# Side-chain swaps in a nanobody against a Streptacidiphilus acyl carrier protein

The surface that this nanobody covers on its target, an acyl carrier protein from Streptacidiphilus, is largely helical. Small and aliphatic side chains lie among polar and charged ones along the main stretch, and loops near both ends of the target chain extend the site. All structures and binding outcomes described here are computational predictions, and none has been measured experimentally.

Target sequence: MHTAPWDQKFERTVRAALPYLEPDEPLLPATSLTDCGLDSMGMIQLTEVLERTYGVSFPPGTMPTTAFSSAGTLWGAVQTARVTQQLDAADGSGGRRSAGSAGGAAARAGHLAQPWLP

Starting nanobody: QVQLVETGGGLVQPGGSLKLSCAASGSISSFILMGWYRQAPGKQRELVATMLSDGRTYSEDSVKGRFTISRDNAKNTVYLQMNSLKPEDTAVYYCNAFSLSDDPENYWGQGTQVTVSS

Co-folded model of the target and the binder:
Amino acid sequence: MHTAPWDQKFERTVRAALPYLEPDEPLLPATSLTDCGLDSMGMIQLTEVLERTYGVSFPPGTMPTTAFSSAGTLWGAVQTARVTQQLDAADGSGGRRSAGSAGGAAARAGHLAQPWLP
Amino acid sequence: QVQLVETGGGLVQPGGSLKLSCAASGSISSFILMGWYRQAPGKQRELVATMLSDGRTYSEDSVKGRFTISRDNAKNTVYLQMNSLKPEDTAVYYCNAFSLSDDPENYWGQGTQVTVSS
Repeated sequence: MHTAPWDQKFERTVRAALPYLEPDEPLLPATSLTDCGLDSMGMIQLTEVLERTYGVSFPPGTMPTTAFSSAGTLWGAVQTARVTQQLDAADGSGGRRSAGSAGGAAARAGHLAQPWLP
Repeated sequence: QVQLVETGGGLVQPGGSLKLSCAASGSISSFILMGWYRQAPGKQRELVATMLSDGRTYSEDSVKGRFTISRDNAKNTVYLQMNSLKPEDTAVYYCNAFSLSDDPENYWGQGTQVTVSS
């Protein structure tokens, strides 16, 4: 039984970018991607494969390097992009956003002013 | 430091309703997603519904129209109202929050069992 929050296609995609993760080593949410050999070129290539795999876009400068801290944070970034892009498409708010970004101009401005504050 | 505590699971008949609660302790100001995954026996964990920090809500197609996610900011709590429950909704439901700040992290609750059976 898988306890990871991701599916097998995420698992395969990320493992392919990690030369120092052995095939029998588990990929865990806390697994450091850079400790497993992910470098700057690997981040670019991994991002492109993830975009194709999940039908999402990560325009340059929208994926902070901290998203690559671990497998868990990378999955969170992919899910955020997928959810945001599906909500933006459902809002019908315009196709004139930056190429491939789900975080377009149709953000619900009133709720953006109400963050998760105590 | 953040802890997520789920409540509200149980046994219900088909067509019944349950309301799940997830209370967050600690600092939540950096959360960008907070919501629910589920894992049925023999299946991979899957996203059910989540709320973005801007207040917009997302639900997967299989639960759209039946499940509603909401929040109470004064209590740092999200809720999943589950109506018209079906046997295929039987699963362990996990609260999840994703943060992408200086210290990115995925947070998970311990899970609460929902069983839909006649």

Residues are numbered sequentially along each chain, without an antibody numbering scheme. Each step makes a swap in the baseline, the best design so far, and is judged against it.

## Step 1: L100I

In the binder's CDR3, L100 rests against target P64 and A67. With L100I, the binder is expected to bind much less tightly. The variant has no reliable pose, so its contacts are unknown. Isoleucine is as large as leucine but branches closer to the backbone, which suggests that side-chain shape matters here.

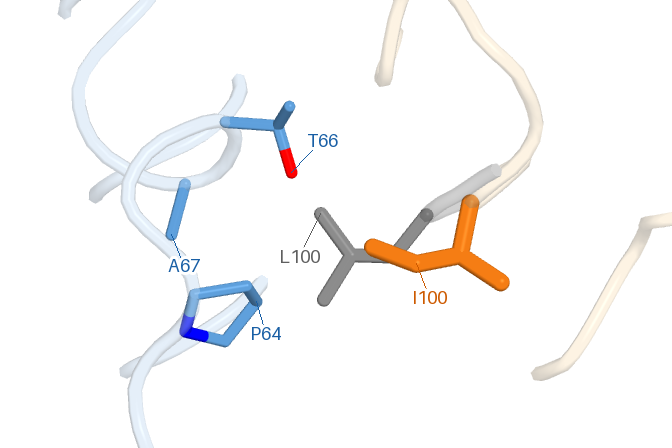
L100I is overlaid on the earlier pose beside target P64, T66 and A67, with the old side chain gray, the new one orange and target residues blue. These views use one predicted model apiece and draw its polar contacts as dashes; the text goes by what most predictions agree on, which may be fewer bonds.

## Step 2: F31Y

F31, in CDR1, only grazes target W116, and tyrosine adds a hydroxyl to its ring. Compared with the baseline, F31Y ranks far lower for predicted binding. No dependable complex emerges. The faint original contact does not explain so large a loss, though phenylalanine may help to shape the loop.

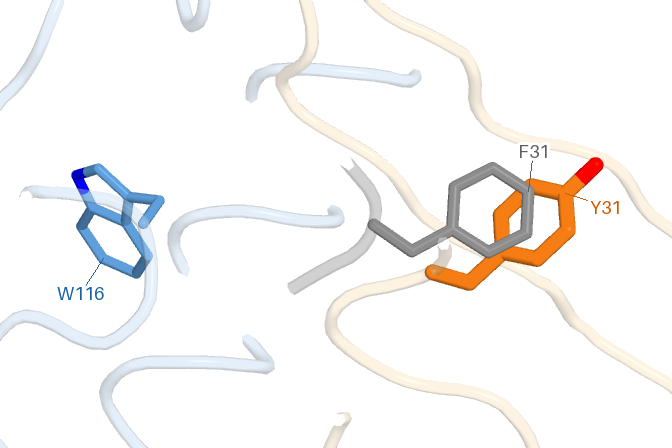
F31Y is shown beside target W116.

## Step 3: F31I

F31I replaces the same ring, at the edge of target W116, with a branched aliphatic group. Checked in silico, it looks like a severe downgrade. The binder's placement becomes uncertain, and hydrophobic character alone seems insufficient at this position.

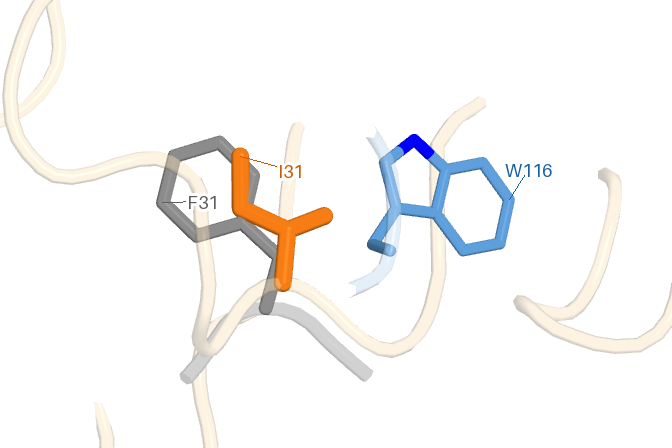
F31I is shown with target W116.

## Step 4: R56Y

In CDR2, R56 lies against target L87 and forms a salt bridge with target D88. The predicted call on R56Y is that it greatly reduces binding. No clear binding mode is found. Tyrosine could in principle cover a leucine, but it has no positive charge to offer the aspartate, which may contribute to the loss.

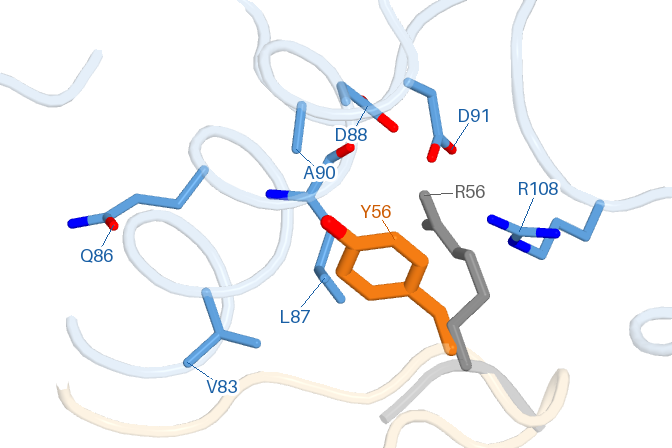
R56Y is overlaid on the earlier pose among target V83, Q86, L87, D88 and D91.

## Step 5: F98D

F98, in CDR3, covers target T73, G76 and A77. Relative to the baseline, the modelled effect of F98D is to reduce binding sharply. The variant cannot be placed with confidence. Small target residues leave a shallow surface that suits a flat ring, whereas aspartate would probably cover less of it and bury an unpaired charge.

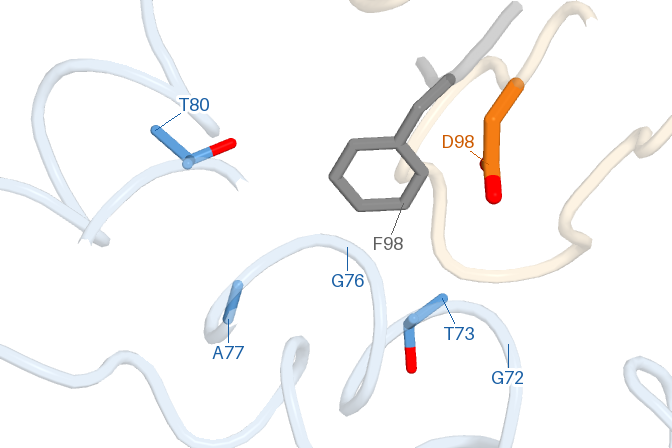
F98D is shown with target G72, T73, G76, A77 and T80.

## Step 6: R56K

R56K keeps a positive charge where the binder's arginine meets target L87 and D88. With this swap, the binder is expected to hold its target far more weakly. There is no trustworthy pose to inspect. Since neither tyrosine nor lysine substitutes, the position may need arginine's combination of charge, reach and hydrogen-bond geometry.

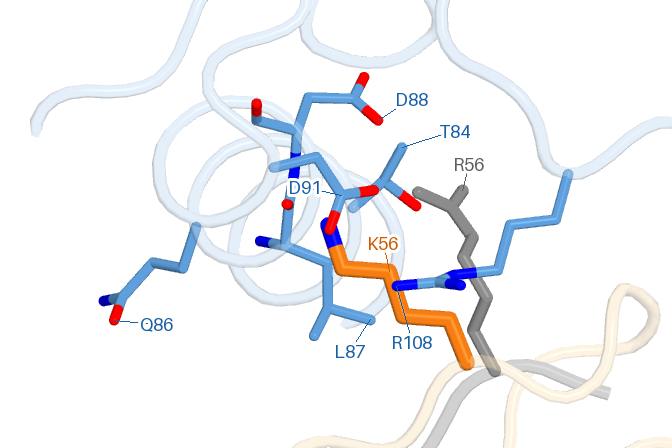
R56K is overlaid on the earlier pose near target T84, Q86, L87, D88 and D91.

## Step 7: F31L

F31L puts leucine in place of the CDR1 ring that brushes target W116. Set against the baseline, the variant ranks much lower for computed binding, and its pose is unresolved. Tyrosine, isoleucine and leucine all fall short, which hints at a structural role for phenylalanine that target contacts do not reveal.

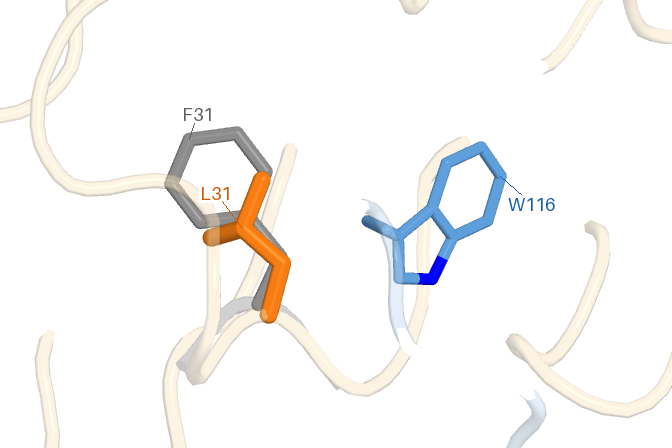
F31L is shown next to target W116.

## Step 8: D54N

D54, in CDR2, touches target H111, and asparagine preserves its shape while removing its charge. In silico, D54N appears to be a major setback. No firm contacts can be assigned. The carboxylate may matter either to the target or to the conformation of CDR2.

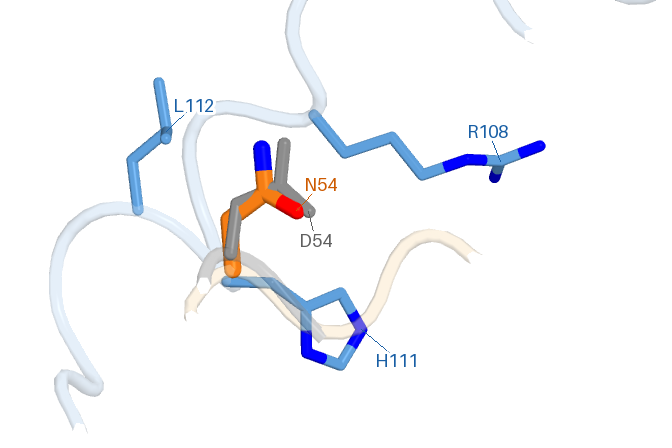
D54N is overlaid on the earlier pose near target R108, H111 and L112.

## Step 9: P104G

P104, in CDR3, sits against target T66 and T73. What P104G does to predicted binding is weaken it substantially. The variant finds no convincing position on the target. Glycine removes the ring and frees the backbone, so lost packing and a looser loop are both plausible causes.

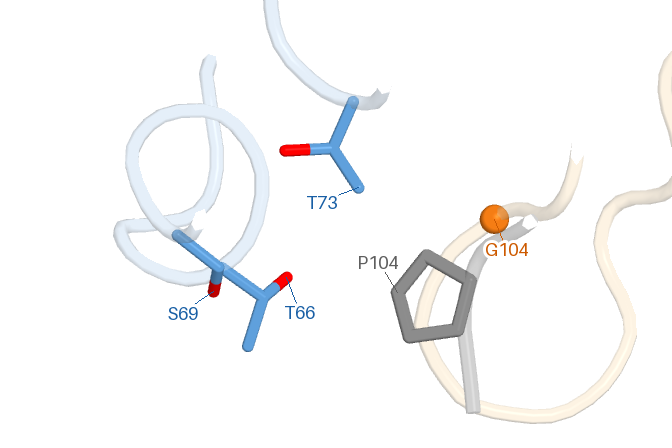
P104G is shown with target T66, S69 and T73.

## Step 10: N106D

N106, in CDR3, forms a hydrogen bond to the backbone of target G72. For N106D, the prediction is a steep fall in binding, with no reliable complex. If the asparagine amide donates to a backbone carbonyl, charged aspartate could not replace it and would set oxygen against oxygen.

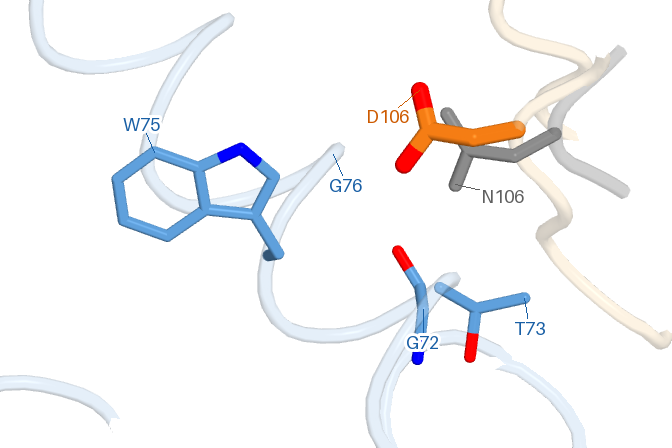
N106D is overlaid on the earlier pose beside target G72, T73, W75 and G76.

## Step 11: L33A

L33, in CDR1, leans on target Q79 and T80. With L33A, binding is expected to be much looser. The pose is uncertain, but a methyl group is probably too short to fill the space against the helix. The starting design remains the baseline.

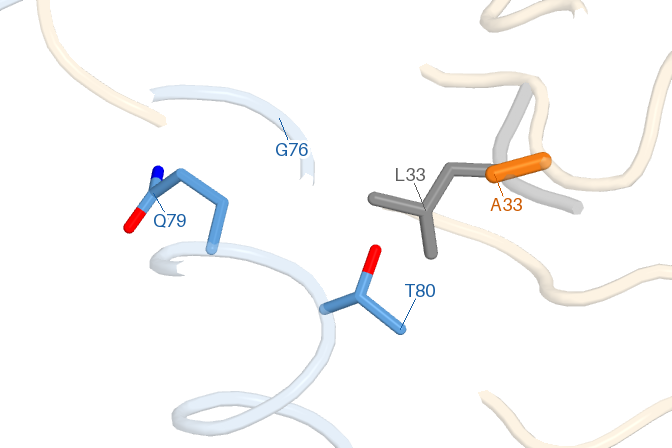
L33A is overlaid on the earlier pose by target G76, Q79 and T80.

## Step 12: G55K

G55, in CDR2, makes no lasting contact with the target. Benchmarked against the baseline, G55K ranks higher for predicted binding and is carried forward.

The lysine has no steady partner either. Elsewhere, binder S101 gains a backbone hydrogen bond to target T66, while binder I28, M34 and M51 lose their packing against target W116. The benefit may be indirect, through loop conformation or overall charge, but the contacts do not settle the cause.

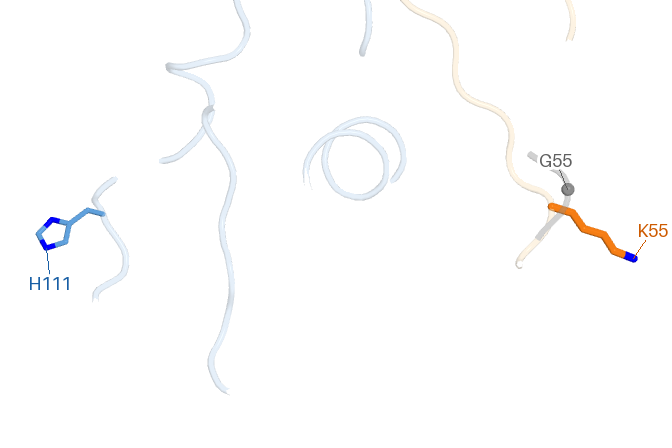
G55K is shown with target H111.

## Step 13: L100Y

On the baseline containing K55, L100Y puts an aromatic ring where leucine meets target P64 and A67. Evaluated computationally, it looks like a large downgrade. No well-defined pose results. Together with L100I, this suggests a close fit that accommodates neither different branching nor extra bulk.

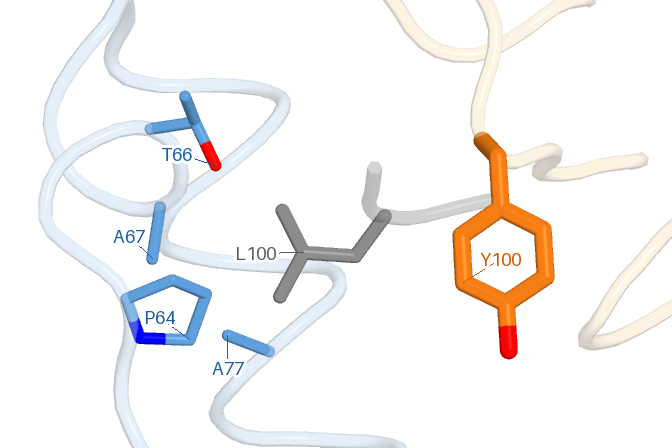
L100Y is overlaid on the earlier pose among target P64, T66, A67 and A77.

## Step 14: S101Y

S101, in CDR3, engages target T66 through a backbone hydrogen bond. Relative to the baseline, the modelled effect of S101Y is to improve binding greatly, and the swap joins G55K in the baseline.

Y101 forms a hydrogen bond to target Q114 and lies against target L117. Binder I32, L52 and D54 also gain contact with target P118, while binder Q44 loses contact with target H2. Tyrosine offers a broad ring and a polar tip that serine is too small to match, and these probably help to hold the target's C-terminal tail against the binder's loops.

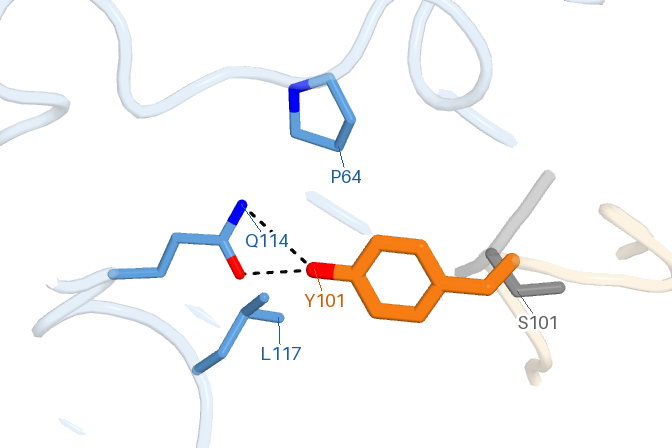
S101Y is shown with target P64, Q114 and L117.

## Step 15: Y101K

Y101K exchanges the tyrosine that meets target Q114 and L117 for a flexible, charged chain. The predicted verdict is that it strongly reduces binding, so Y101 stays.

K101 makes no persistent target contact, and the pose shifts. Binder I32 parts from target P118, binder L52 parts from target L87, and framework Y37 loses its hydrogen bond to target W75. Length alone apparently cannot replace tyrosine, whose hold on the tail may steady the wider interface.

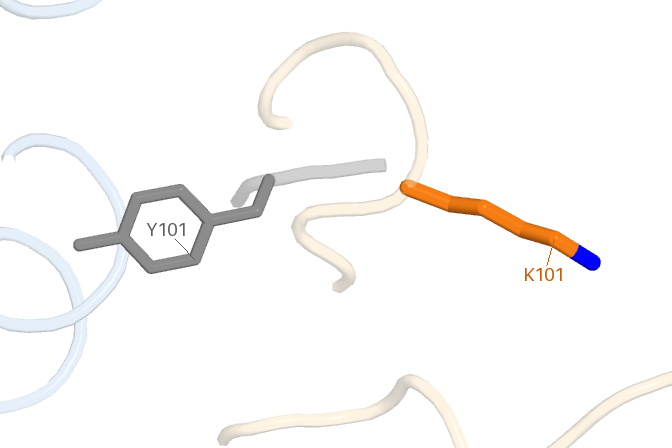
Y101K is shown with the old binder overlaid on the new pose and no target residue near enough to draw.

## Step 16: L33A

L33A now shortens the leucine facing target Q79 and T80 in the baseline containing K55 and Y101. With this swap, the binder is expected to bind far less tightly. Again no credible pose emerges, and L33 is retained. The added tail contacts seem unable to make up for lost packing on the helix.

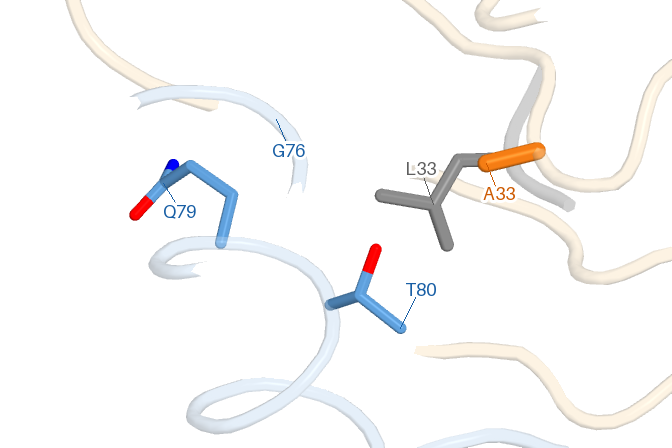
L33A is superimposed on the earlier pose beside target G76, Q79 and T80.

## The design carrying G55K and S101Y

The best design overall combines G55K and S101Y, and ranks far above the start in predicted binding, with a confidently modelled interface.

Final sequence: QVQLVETGGGLVQPGGSLKLSCAASGSISSFILMGWYRQAPGKQRELVATMLSDKRTYSEDSVKGRFTISRDNAKNTVYLQMNSLKPEDTAVYYCNAFSLYDDPENYWGQGTQVTVSS

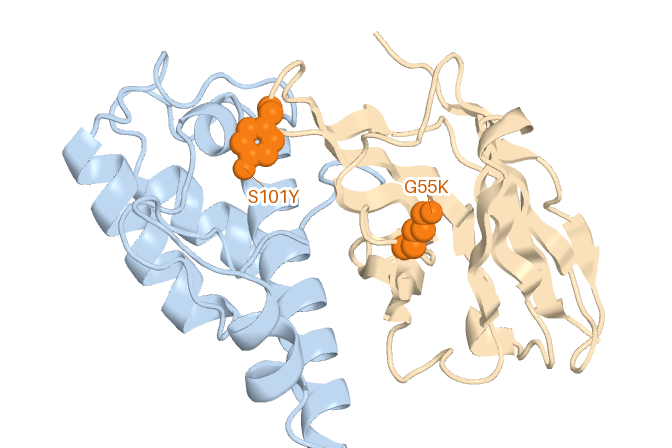
The whole final complex is shown with the target pale blue, the binder pale orange and binder K55 and Y101 as orange spheres.

Along the target's helical surface, the predictions favor closely fitted nonpolar side chains: binder L33 on Q79 and T80, F98 over T73, G76 and A77, L100 on P64 and A67, and P104 on T66. They also favor an amide at binder position 106 for the target's G72 backbone, and arginine at 56 for target D88. Binder Y37, Y58 and E60 add modelled polar contacts, although no swap tests them.

At the target's tail, the preferred partner is tyrosine at binder position 101, which supplies both packing and a hydrogen bond. Binder F31, D54 and K55 are also favored, for reasons the contacts leave open. The predictions argue against trimming or reshaping the fitted side chains, placing aspartate at 98 or 106 or lysine at 101, and assuming that similar residues, such as leucine and isoleucine or arginine and lysine, are interchangeable on this surface.